# Tuning a minibinder against a Sel1 repeat protein

The target is a Sel1 repeat family protein from Leminorella, possibly just one domain of it. The binding site is a largely helical surface, edged by loops, that mixes hydrophobic and charged side chains.

Target sequence: MFNVRILSASFLFLFSMHVWPQPLSMDVQLSQMSSQELSALARAGNAEAQYYLGRSAHIAGDNAVAKMWLEAAAKKNNVSAMLLLSDSAYSLTSKDKHRWYEKIAELGDAQGMLFNAMQYEEDGDYRQAYVWYVLTNRVLSEKLTLCKWDAPECYDPTHQGMMEKLSMRLNTEERKAAQVEADVLYRGIFNK

Starting binder, 83 residues in three helices: MSENETIEERVERLEEELEEMFEEYKEELKYYSDEEKKDLINKVKRELLKKVFFFANENFLSEPQAVLLAKKFFNKMREVLEG

Folding the sequences together gives this model.
């Protein structure tokens, strides 16, 4: 019988193993700014400040202010802003969500690939869902393999079970075509 | 997001939220066929991933940190829902 306290302690331990002593991140630096300084930086076009203000407004439930800042940050390719705009609070259509996720994926960010795959699955487009899960699995496996001292824990295709389930909805020809399509997407994103 | 709350406290709150979600689905699973159970579990995996990655972005966690957190919660979900 598993103890919930033991599992919680394991989460905190593994989480802290990836925190290295570093100079303050931009996000921490932004959190330490006065409201006036932050607003001035955001109005000057700093995408990280724009995201920070948008996130803060989103958490506060001020969706109009949040949307304004998040869109500004997203126009400057801030991935967190693009992802947050896909939140149900902003009532995007499935088509609009796919456009944002594809933009994120084009930047090489696996979050866009994963969310696009999940959105296709929710849409019932199982062929496209499979394509994007294959792409996600490849990219995350490459990143997690580089974390070699954590190899078993870093190499965890958390979506692999979902991909296997989708493969049962596709025949062999469809799976083969999807593997080819995923390879084309990969090469286009990473210039290979 | 509260200025005085630690990241550990936020993770604990997320864990509690996810555990409640898993327990609710566990009760529903009793009435499902084996195929329906598989479909529901797959939906729960998607909801889990969305919550973890939104959490990670809100708390400035790295992509590897988000994946590790998702992995731990996948293991918990499996223990609760798949036995």
């Amino acid at each position: 019988m598993f103890n919930v306290r033991i599992l919680s302690a394991s989460f905190l331990f593994l989480f802290s193993m990836h925190v290295w002593p570093q100079p303050l991140s931009m996000d921490v630096q932004l959190s330490q700014m006065s409201s006036q300084e932050l607003s001035a930086l955001a109005r000057a076009g700093n995408a990280e400040a724009q995201y920070y203000l948008g996130r803060s407004a989103h958490i506060a439930g001020d969706n109009a202010v949040a949307k304004m800042w998040l869109e500004a940050a997203a126009k400057k390719n801030n991935v967190s802003a693009m992802l947050l705009l896909s939140d149900s609070a902003y009532s995007l259509t499935s088509k609009d969500k796919h456009r944002w996720y594809e933009k994120i994926a084009e930047l090489g960010d696996a979050q866009g690939m994963l969310f696009n795959a999940m959105q296709y699955e929710e849409d019932g487009d199982y062929r496209q869902a499979y394509v994007w899960y294959v792409l996600t699995n490849r990219v995350l496996s490459e990143k997690l393999t580089l974390c070699k001292w954590d190899a078993p824990e870093c190499y965890d295709p958390t979506h692999q079970g979902m991909m296997e389930k989708l493969s049962m909805r596709l025949n062999t020809e469809e799976r083969k075509a999807a593997q080819v399509e995923a390879d084309v997407l990969y090469r286009g994103i990473f210039n290979k | 997001m509260s200025e005085n709350e630690t990241i550990e406290e936020r993770v604990e709150r997320l864990e509690e939220e996810l555990e409640e979600m898993f327990e609710e689905y566990k009760e529903e699973l009793k009435y499902y066929s084996d195929e329906e159970k598989k479909d529901l579990i797959n939906k729960v995996k998607r909801e889990l991933l969305k919550k973890v990655f939104f959490f990670a972005n809100e708390n400035f966690l790295s992509e590897p940190q988000a994946v590790l957190l998702a992995k731990k919660f996948f293991n918990k979900m499996r223990e609760v829902l798949e036995g």

The structures here are computed rather than measured, so read every effect on binding as a prediction. Each mutant makes one change to the running best and is compared with it.

## 1. What does F73S do in the third helix?

The binder's Phe73 has no lasting contact with the target. Even so, serine here is predicted to diminish binding sharply. Ser73 makes no contact either, so the interface offers no explanation. The ring may help hold the binder's own helices together, and we keep it.

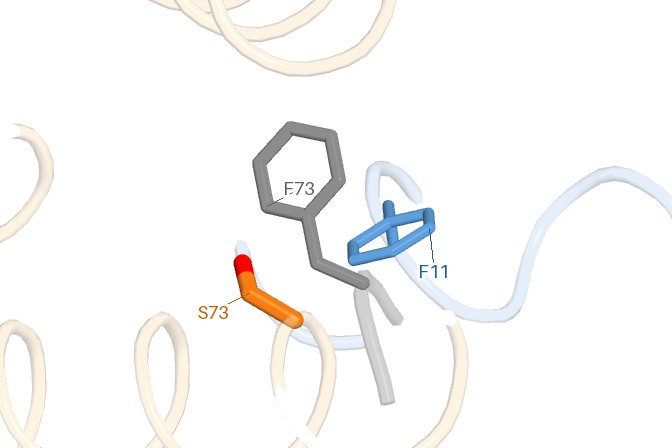
F73S near target Phe11, with the old side chain in gray, the new one in orange and target residues in blue. Each close-up shows one of several predicted models, with close polar atoms joined by dashes; only those that persist from model to model count as bonds in the text.

## 2. How does E8M affect the first helix?

Glu8 on the binder also lacks a steady partner on the target. With methionine, the modelled interaction stays about the same. Met8 rests against target Leu12 and Phe15, and binder Glu19 gains a salt bridge to target Arg5. These additions bring no clear benefit, so Glu8 stays.

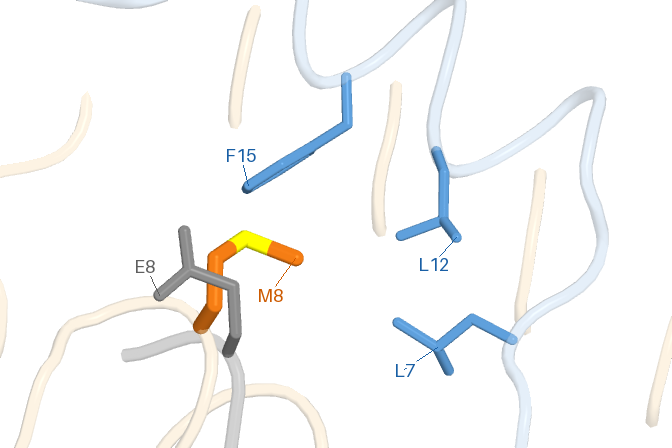
E8M with target Leu7, Leu12 and Phe15.

## 3. What happens with E63A?

In the third helix, binder Glu63 lies against target Leu140 and forms a salt bridge with Lys143, but also sits near the like charge of Asp109. The alanine mutant performs about equally in silico. Ala63 has no regular target contact, so relief from repulsion may be offset by the lost attraction and packing. The running best is unchanged.

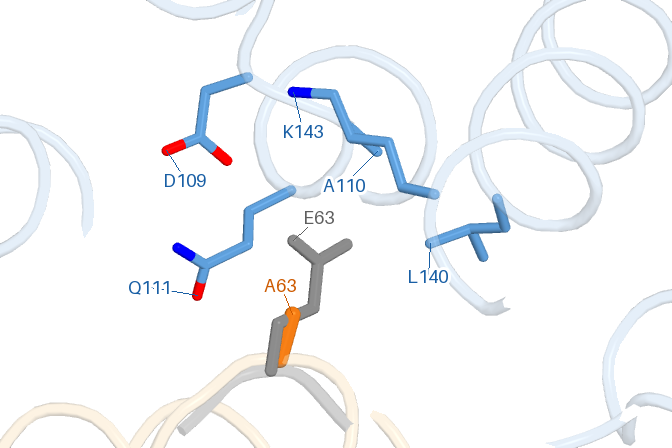
E63A among target Asp109, Gln111, Leu140 and Lys143.

## 4. How does R46V play out in the second helix?

The binder's Arg46 lies along target Met118 and forms salt bridges with Glu121 and Glu122. The modelled interaction gets much weaker with valine. The binder adopts a different pose, with Val46 against target Met162. A short, uncharged side chain cannot pair with the glutamates, which probably removes an anchor. Arginine stays.

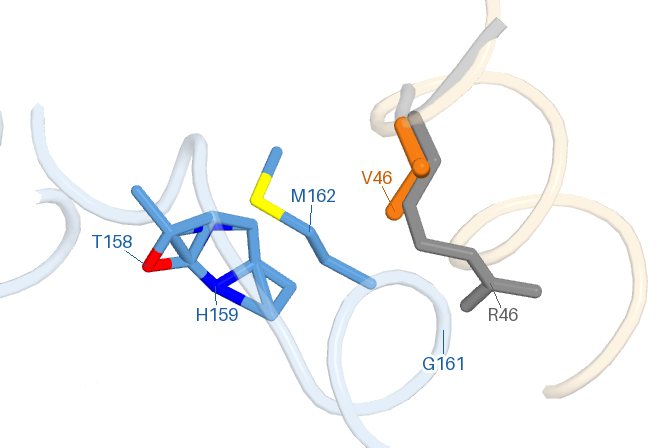
R46V with target Thr158, His159, Gly161 and Met162, the old binder overlaid on the new pose.

## 5. What is the effect of E19P?

Binder Glu19 sits in the first helix without a persistent target contact. The proline mutant underperforms badly in silico, and no reliable binding pose emerges. Proline lacks the backbone hydrogen a helix needs for hydrogen bonding, so it likely disrupts the fold. The change is dropped.

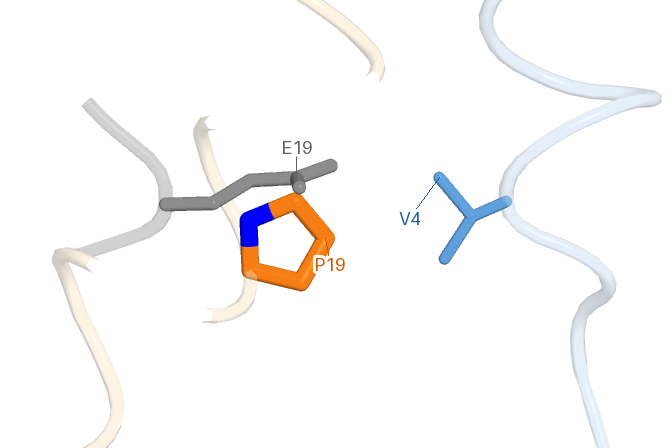
E19P near target Val4, the mutant overlaid on the earlier pose.

## 6. What comes of K45R?

Lys45, in the binder's second helix, leans on target Met162. Arginine is predicted to boost binding. Arg45 touches the same methionine, while the pose shifts: binder Phe60 gains contact with target Tyr51, and binder Lys71 leaves target Asp156. The benefit may come from this reseating, though the contacts do not settle it. K45R joins the running best.

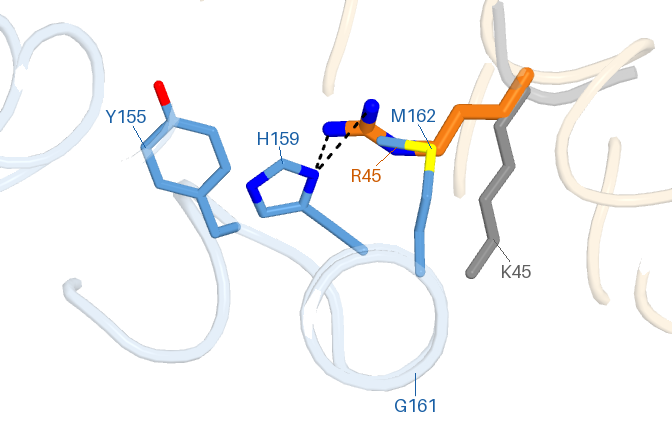
K45R beside target Tyr155, His159, Gly161 and Met162.

## 7. What does R46K do at the glutamate pair?

This change swaps binder Arg46, the partner of target Met118, Glu121 and Glu122, for another positive residue. The modelled interaction becomes far weaker, with no dependable pose. Since valine also fares poorly, charge alone seems insufficient: arginine's reach and broad guanidinium group probably let it engage the glutamates together. We keep Arg46.

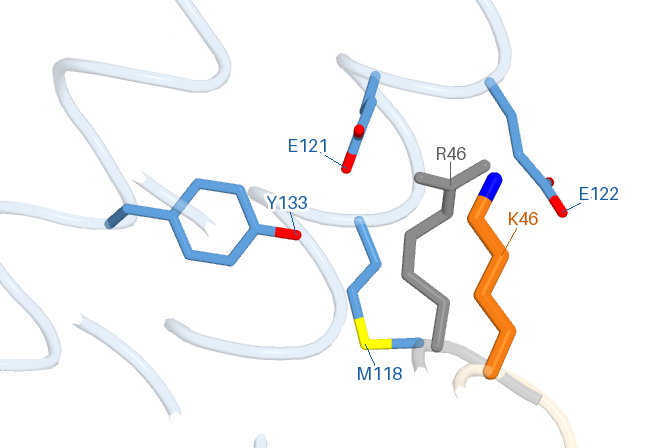
R46K with target Met118, Glu121, Glu122 and Tyr133.

## 8. How does N57I alter the end of the second helix?

Binder Asn57 hydrogen bonds to target Ser80 and Gln111, and through its backbone to Tyr51. The isoleucine mutant outperforms the running best in silico. Ile57 keeps the backbone bond and nestles against target Ser80, Leu83 and Leu84 as the pose shifts. Covering those leucines is probably worth more than the lost side-chain hydrogen bonds. N57I is carried forward alongside K45R.

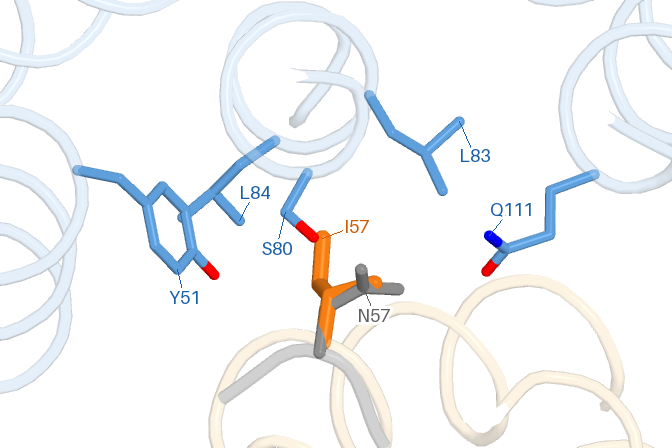
N57I among target Tyr51, Ser80, Leu83, Leu84 and Gln111.

## 9. What follows from L69P?

Leu69, in the binder's third helix, makes no steady contact with the target. Proline is predicted to diminish binding greatly. Pro69 has no target partner either, but the pose moves, and binder Ile7 and Val11 lose target Trp20. A distorted helix could plausibly disturb such distant contacts. Leucine remains.

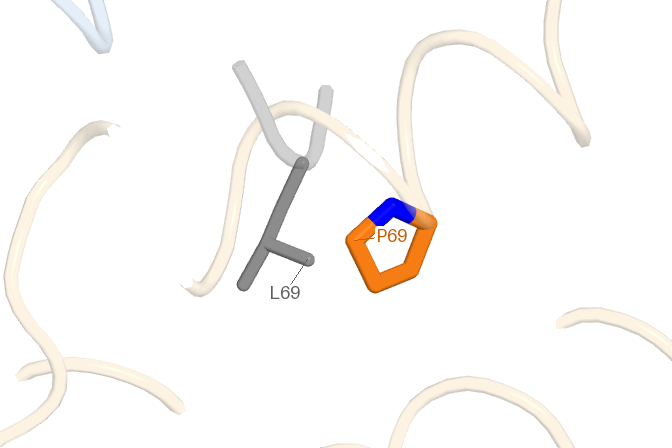
L69P, the old binder overlaid on the new pose, with no target residue close enough to draw.

## 10. What does K50R mean for the interface?

From the second helix, binder Lys50 lies against target Phe115 and forms a salt bridge with Glu122. Predicted binding is essentially unchanged with arginine. Arg50 takes over the same roles, although binder Arg46 loses its own bridge to Glu122. Either long, positive side chain appears to serve, and Lys50 stays.

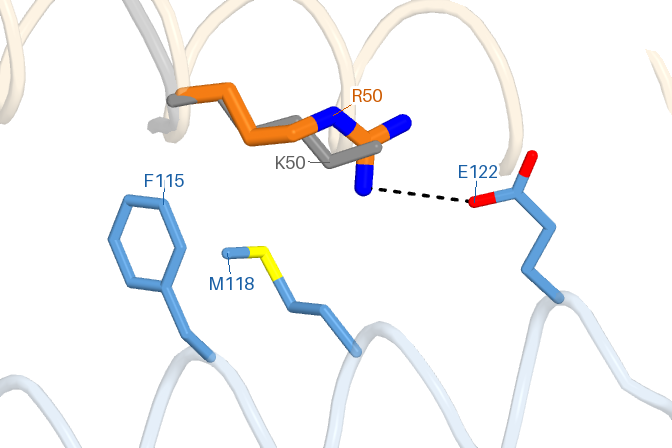
K50R with target Phe115, Met118 and Glu122.

## 11. How does K71Q fare?

In the running best, Lys71 of the binder's third helix rests on target Tyr155. The glutamine mutant comes out roughly level in silico. Gln71 keeps that contact and hydrogen bonds to the tyrosine's backbone, while binder Asp39 loses its salt bridge to target Arg169. Gains and losses may cancel, and the change is not adopted.

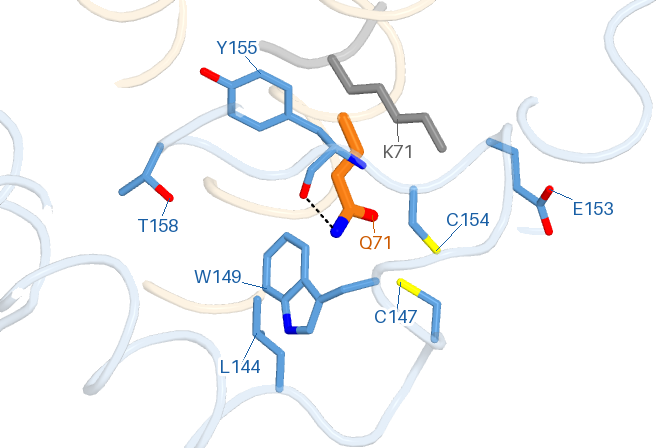
K71Q near target Leu144, Glu153, Tyr155 and Thr158.

## 12. What happens with K50A?

Here alanine replaces binder Lys50, which touches target Phe115 and pairs with Glu122. The modelled interaction gets dramatically weaker, and no pose can be trusted. Alanine offers neither the length nor the charge that lysine and arginine share. Either or both may matter, so Lys50 is retained.

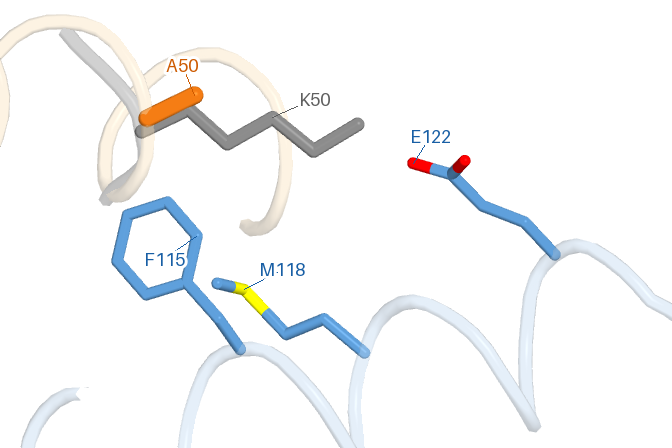
K50A with target Phe115, Met118 and Glu122, the mutant overlaid on the earlier pose.

## 13. What is the effect of Q65H?

Early in the third helix, binder Gln65 hydrogen bonds to the backbone of target Val19. Histidine leaves predicted binding about where it was. His65 finds no lasting partner, which suggests the hydrogen bond contributes little. The running best keeps glutamine.

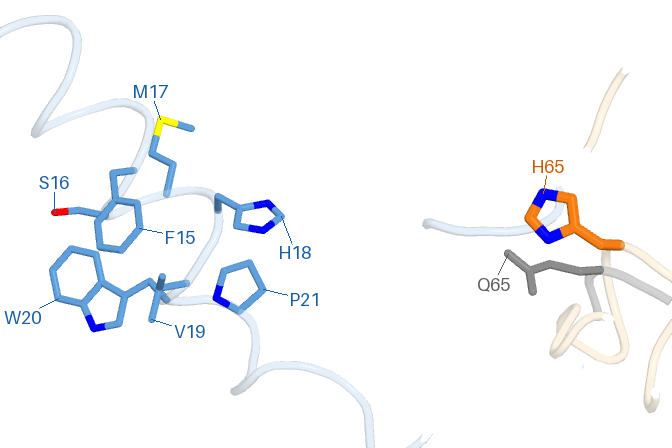
Q65H beside target residues Phe15 through Pro21.

## 14. How does E63V play out?

Binder Glu63 now touches target Gln111, still bridging to Lys143 and still close to Asp109. Valine is predicted to boost binding. Val63 keeps the Gln111 contact and sheds the charge, giving up the salt bridge along with the repulsion. Alanine was neutral, so the gain may require an uncharged side chain large enough to pack, though alanine was tried before K45R and N57I. E63V enters the running best.

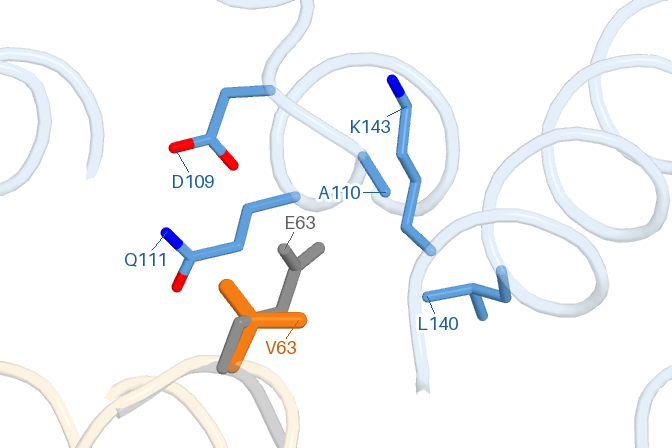
E63V among target Asp109, Gln111, Leu140 and Lys143.

## 15. What does V11I do?

Val11, in the binder's first helix, sits against target Trp20. The modelled interaction holds about steady with isoleucine. Although larger, Ile11 does not maintain the contact, so this particular touch appears dispensable. Valine stays.

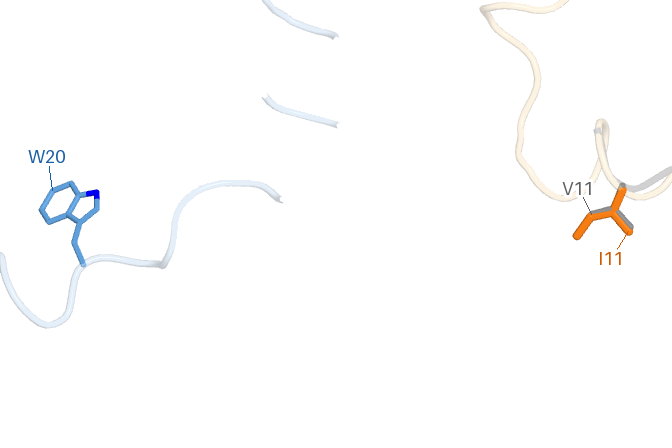
V11I next to target Trp20.

## 16. What comes of E58I?

At the end of the second helix, binder Glu58 hydrogen bonds to target His58, touches Ile59 and uses its backbone to bond with Arg55. The isoleucine mutant roughly matches the running best in silico. Ile58 loses the histidine bond but preserves the other interactions, which apparently do not require glutamate. The change is not kept.

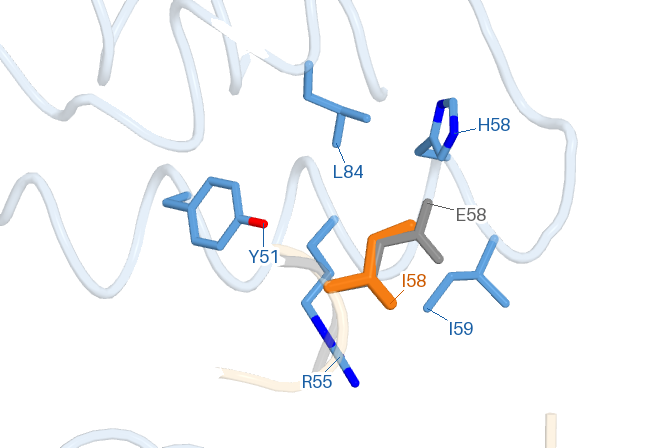
E58I with target Tyr51, Arg55, His58, Ile59 and Leu84.

## What this target wants from a binder

The best design overall is K45R + N57I + E63V. It far outperforms the starting binder in silico, and its interface is predicted with confidence.

Final sequence: MSENETIEERVERLEEELEEMFEEYKEELKYYSDEEKKDLINKVRRELLKKVFFFAIENFLSVPQAVLLAKKFFNKMREVLEG

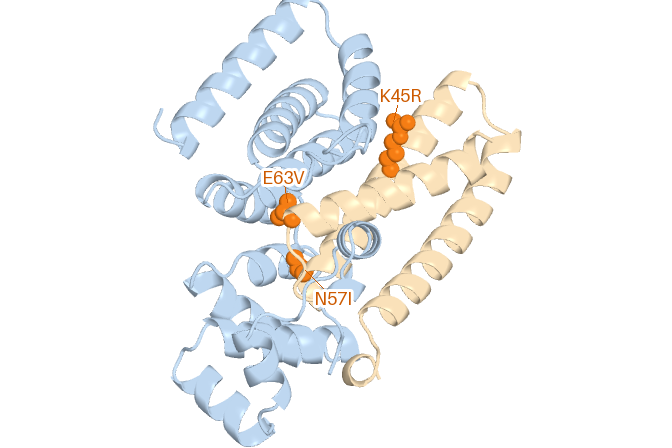
The final complex, with the target in pale blue, the binder in pale orange and the changed side chains as orange spheres.

The predictions favor an interface carried by the binder's second helix. Position 46 prefers arginine, facing target Glu121 and Glu122, while position 50 takes lysine or arginine across Phe115 and Glu122. Arginine is also favored at 45, although it has no steady target contact in the final model.

Further along, the models favor hydrophobic packing, with isoleucine at binder position 57 against target Leu83 and Leu84. Binder Phe53 and Phe54 cover target Phe115 and its neighbors, and binder Phe60 meets target Tyr51 and Tyr52, though these rings were never varied. At binder position 63, near target Asp109 and Gln111, uncharged valine is preferred.

Binder positions 8, 11, 58, 65 and 71 tolerate the changes tried, and an added contact does not guarantee better predicted binding. The predictions argue against replacing Arg46 even with lysine, trimming Lys50 to alanine, putting proline inside a helix, or swapping Phe73 for serine merely because it does not touch the target.